Side-chain replacements in a minibinder against a plasmid maintenance system killer protein

The target is a bacterial plasmid maintenance system killer protein, and the binder is a helical miniprotein of 75 residues.

Target sequence: MHPQQQEEHTWFAKTKGGEWAEAIWHGYAIKKGFPQNLLDVARRKIVMIDAATELRLLKNPPGNHLEKLRGDRTGQYSVRINDQWRACFVWKGGERPYVHSVEIVDYHS

Starting binder sequence: MVLSAEELLRRARENFPGTVEAYKAVMRAAGGRPDRLPKDSDEYFLYIIIEDKFRQRLGPENFEILREALEELVR

The site centres on a target helix carrying basic R44 and K45, nonpolar V47, M48 and A51, and acidic D50, with T53, N60 and P61 in nearby loops. The binder engages it mainly through helix 3. All structures and binding effects described here are computational predictions, with no experimental measurement behind them. Replacements always refer to the binder, and each design is compared with its parent, the best design up to that point.

(1) F45W/I49L/D52E alters helix 3, where F45 rests against target N60 and P61, I49 meets target M48 and A51, and D52 hydrogen-bonds to target T53. The design is predicted to bind much better and becomes the parent. W45 keeps the same loop partners, L49 contacts target M48, A52 and L57, and E52 lies against target T53 without the hydrogen bond. Improved packing is a plausible cause, but the gain cannot be assigned to any one replacement.

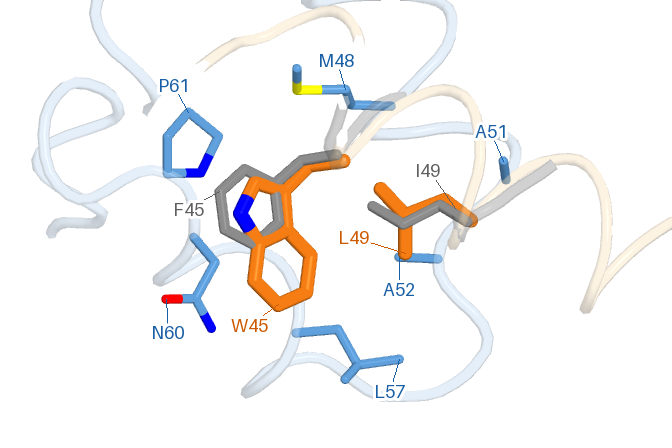
I49L and F45W near target M48, A51, A52, L57, N60 and P61, with old side chains in gray, new ones in orange and target residues in blue. Each close-up shows one of several predicted models, with close polar atoms joined by dashes; the text follows the consensus of the predictions, so the two can differ.

(2) In N15S/S41A/L46F, the original N15 has no persistent target partner, S41 grazes target P61, and L46 sits against target R44, V47 and M48. Predicted affinity is lower. S15 and A41 make only marginal contact, and F46 keeps the leucine's partners, but binder D42 loses target M48 and binder L49 loses target A52. The ring may displace its neighbours, although its effect is not isolated.

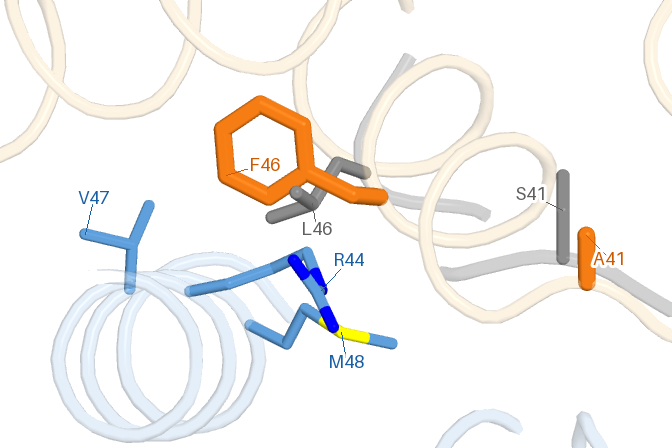
L46F and S41A, shown with target R44, V47 and M48.

(3) E21D shortens an acidic residue of helix 2 that makes no lasting contact with the target. The replacement is predicted to be neutral and is not kept. D21 only brushes target R43, consistent with a peripheral position.

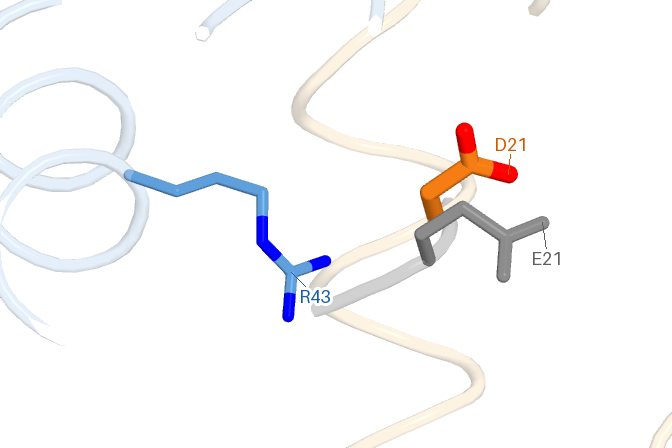
E21D beside target R43.

(4) A22G/E52F replaces an alanine lying against target V47 and a glutamate lying against target T53. This design ranks worse. G22 retains little contact with the valine, and F52 finds no stable partner. Either loss could outweigh a salt bridge gained between binder E43 and target R44, and glycine may also destabilize helix 2.

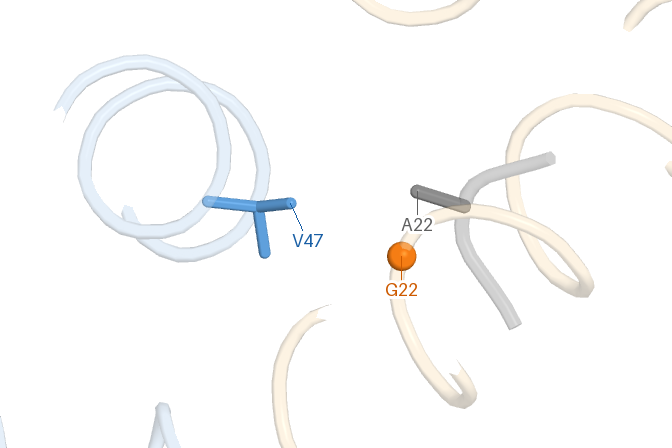
A22G beside target V47.

(5) W45Y exchanges the indole resting on target N60 and P61 for a phenol. The replacement is expected to reduce affinity. Y45 touches the same loop residues, so the contacts do not account for the difference.

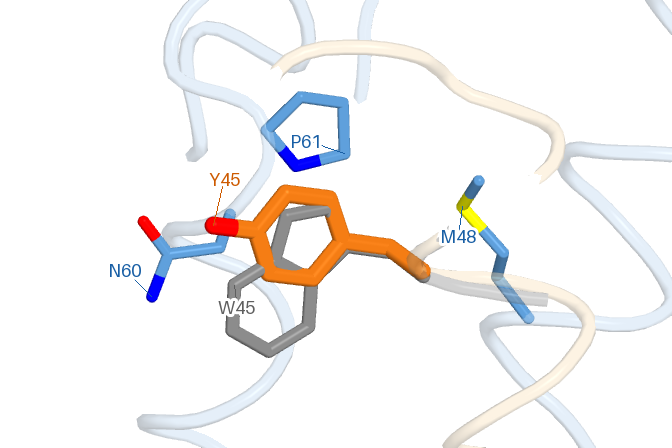
W45Y with target M48, N60 and P61.

(6) D40A/W45F removes a loop carboxylate at the fringe of target P61 and restores phenylalanine in place of the tryptophan on target N60 and P61. The design is predicted to bind much worse. Both positions keep their contacts, and binder E43 gains a salt bridge to target R44, leaving the large decline unexplained. Loss of the aspartate, which might stabilize the binder loop, cannot be separated from the change of ring.

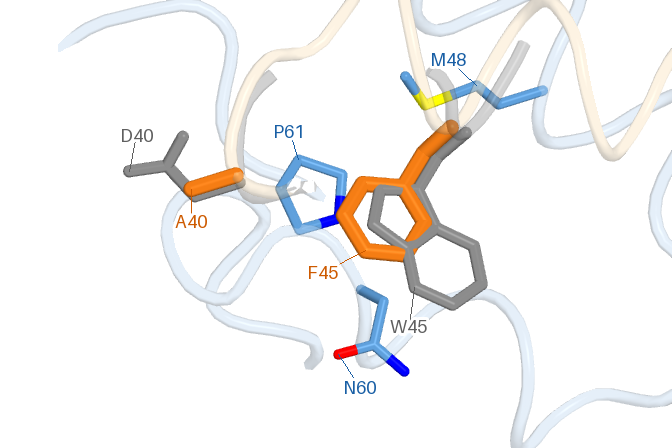
W45F and D40A, shown with target M48, N60 and P61.

(7) D42E lengthens an aspartate that forms salt bridges with target R44 and K45 and nestles against target R44 and M48. It is predicted to be deleterious. E42 preserves the salt bridges and the methionine contact, but its packing shifts from target R44 to P61. Since the charge is unchanged, the shorter side chain probably fits this basic patch more closely.

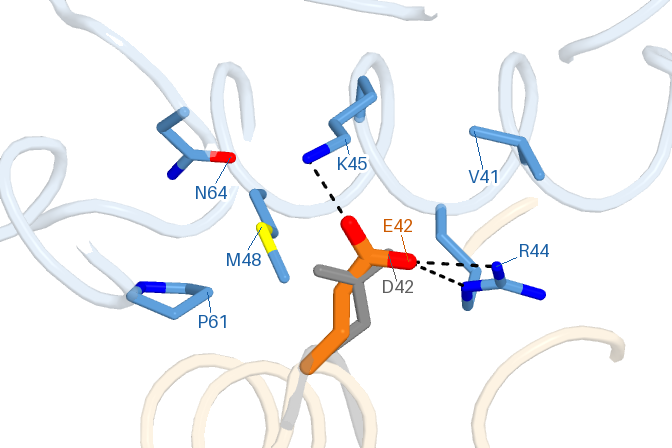
D42E among target V41, R44, K45, M48, P61 and N64.

(8) L49I/R57E returns isoleucine to a position where leucine contacts target M48, A52 and L57, and reverses the charge of binder R57, which has no regular target partner in the parent. Predicted affinity is higher, and both replacements are carried forward. I49 adds target A51 to the leucine's partners, E57 stays clear of the target, and binder K53 loses its salt bridge to target D50. Fuller nonpolar packing may help. So may longer-range electrostatics, since binder R57 lay near the like-charged target R96 in the starting design, but the two effects are not separated.

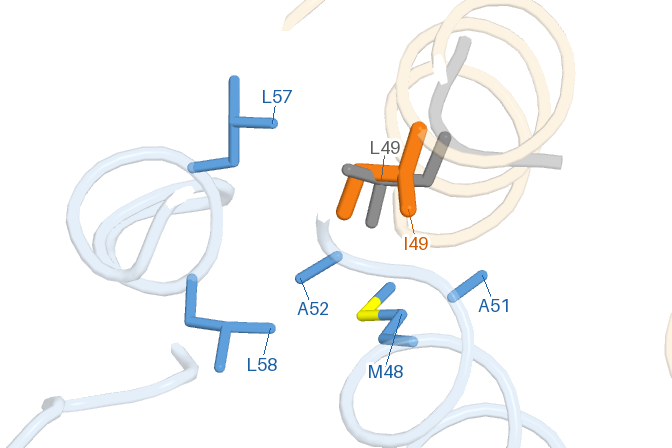
L49I with target M48, A51, A52, L57 and L58.

(9) Q56S trims a glutamine that leans on target T53. The design ranks level with the parent, which is retained. S56 scarcely reaches the threonine, suggesting that this contact contributes little.

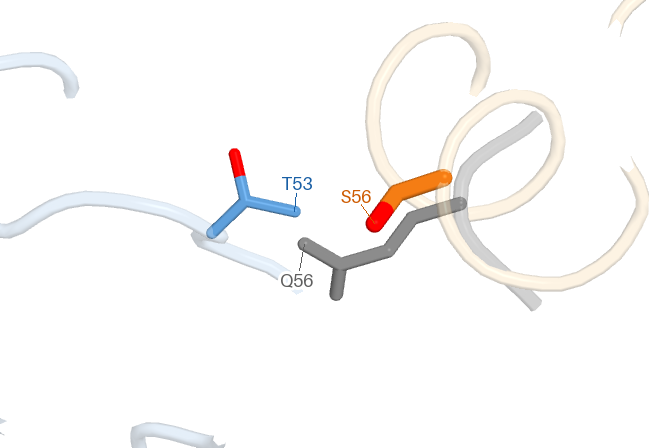
Q56S beside target T53.

(10) A22F/D40R enlarges the alanine facing target V47 and reverses the charge of the aspartate bordering target P61. The pair is expected to reduce affinity. F22 spreads across target R43, R44 and V47, while R40 skims target P61 and P62. The wider contact brings no net benefit, perhaps because the ring crowds the interface or because arginine is unwelcome near a basic surface.

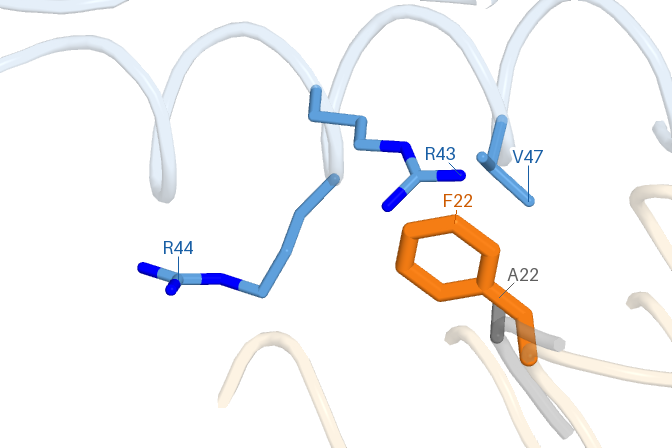
A22F with target R43, R44 and V47.

(11) G18V adds a side chain to helix 2, where glycine makes only glancing contact with target W25, R43 and V47. The design is predicted to bind better and is adopted as the parent. V18 settles against target W25, and binder E43 gains packing and a salt bridge with target R44. The valine probably covers aromatic surface that glycine leaves exposed, and may also restrain the backbone.

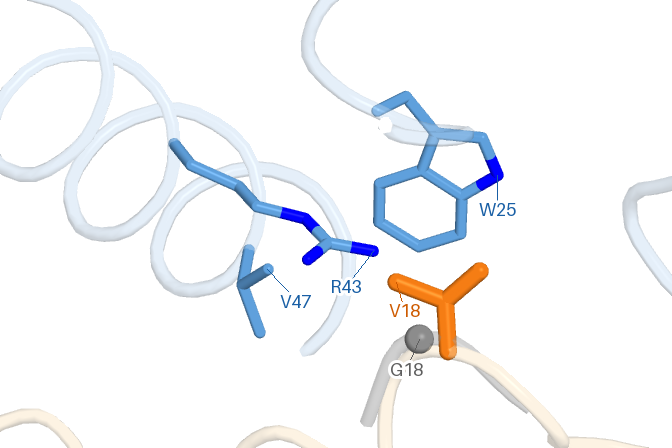
G18V with target W25, R43 and V47.

(12) L46V shortens the leucine that contacts target R44, V47 and M48. Predicted affinity is essentially unchanged, and leucine stays. V46 loses target V47 but keeps the other partners, so a smaller aliphatic residue appears sufficient here.

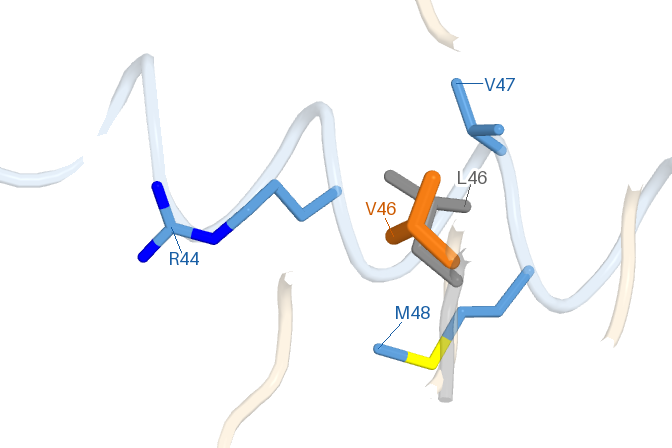
L46V with target R44, V47 and M48.

(13) N15W/Q56V replaces an asparagine with no consistent target contact and the glutamine next to target T53. The combination is predicted to be neutral and is not retained. W15 makes faint contact with target M1 and H2, and V56 takes over the threonine contact. Both positions seem to lie at the tolerant rim of the site.

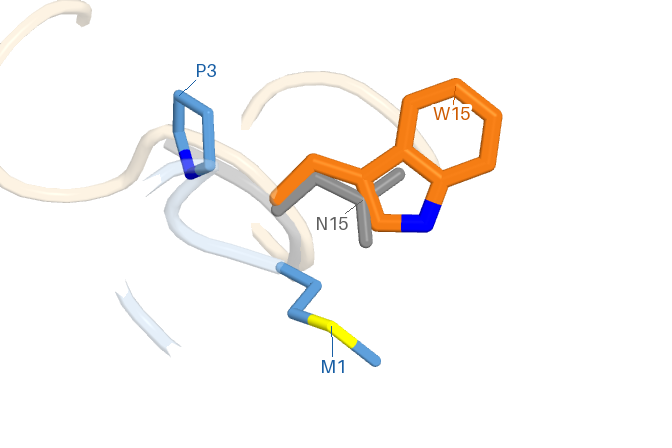
N15W near target M1 and P3.

(14) I49K introduces a charge where isoleucine sits among target M48, A51, A52 and L57. The design is predicted to bind worse. K49 contacts target M48, A51, L57 and L58 and hydrogen-bonds to the backbone of target L57 and N60, while binder A22 and D42 lose their contacts with target V47 and M48, respectively. The new bonds probably fail to repay the cost of desolvating lysine in nonpolar surroundings and disturbing the packing elsewhere.

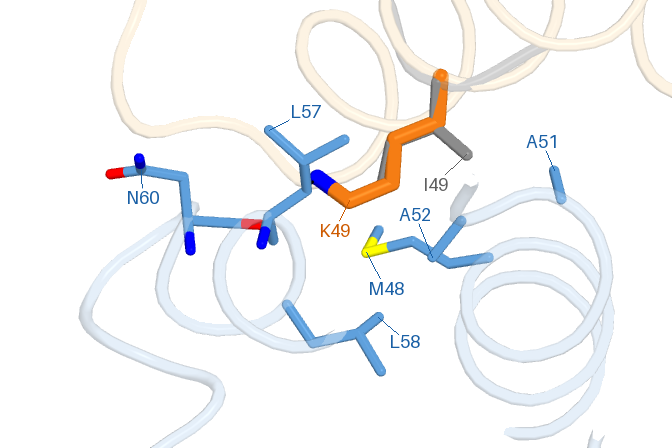
I49K among target M48, A51, A52, L57, L58 and N60.

(15) W45A removes the ring that covers target N60 and P61. The design ranks about the same as the parent, and tryptophan is kept. A45 contacts target M48 instead, and binder E43 loses its interactions with target R44. Covering the loop is therefore apparently dispensable in this parent, although the contacts do not reveal why alanine is tolerated when tyrosine, in an earlier parent, is not.

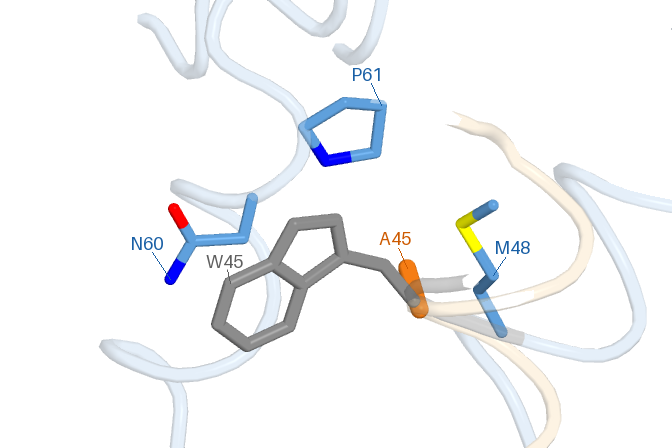
W45A with target M48, N60 and P61.

(16) L46Y places an aromatic ring where leucine meets target R44, V47 and M48. This replacement is predicted to be deleterious. Y46 keeps those partners, but binder A22 loses target V47, and binder D42 no longer lies snugly against target R44 and M48. Together with the tolerance of valine and the poorer ranking of the design containing L46F, this suggests that a ring is too bulky here.

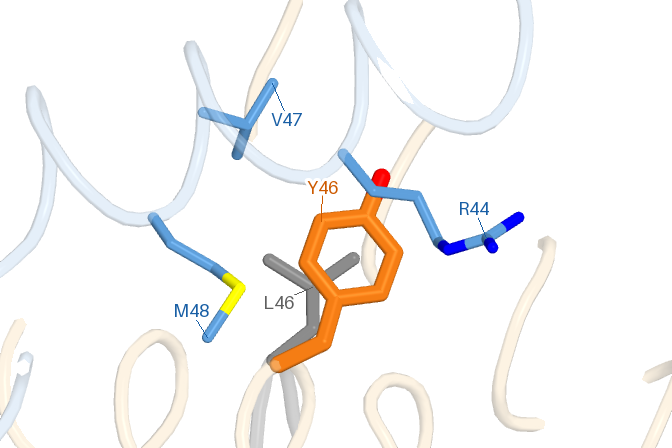
L46Y with target R44, V47 and M48.

The best design overall is design 11, which differs from the start by G18V/F45W/D52E/R57E, with isoleucine restored at position 49. It is predicted to bind much better than the starting binder, and its interface is modelled with confidence.

Final binder sequence: MVLSAEELLRRARENFPVTVEAYKAVMRAAGGRPDRLPKDSDEYWLYIIIEEKFRQELGPENFEILREALEELVR

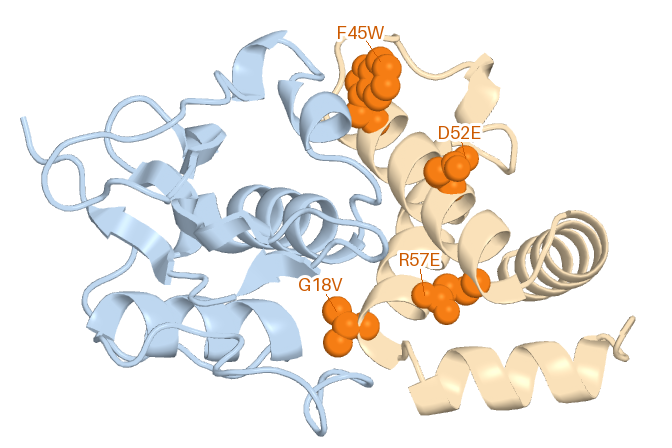
The whole final complex, with the target in pale blue, the binder in pale orange and the side chains that differ from the start as orange spheres.

Against this target, the predictions favor a compact nonpolar face flanked by acidic residues. Binder position 46 suits leucine or valine against target R44 and M48, position 49 suits isoleucine among target M48, A51, A52 and L57, and position 18 benefits from valine against target W25. Binder A22 and I50 cover target V47, although I50 is never varied. Aspartate is preferred to glutamate at binder position 42, facing target R44 and K45, and binder E43 also pairs with target R44.

Tryptophan at binder position 45 is preferred to tyrosine, but alanine does about as well. Binder E52 and E57 are supported only as parts of combined replacements, while positions 15, 21 and 56 appear permissive. The predictions argue against an aromatic ring at binder position 46 and lysine at 49. They also counsel caution with glycine or phenylalanine at 22, phenylalanine at 45 or 52, and removal of binder D40, each of which is introduced only alongside another replacement in a design that ranks worse.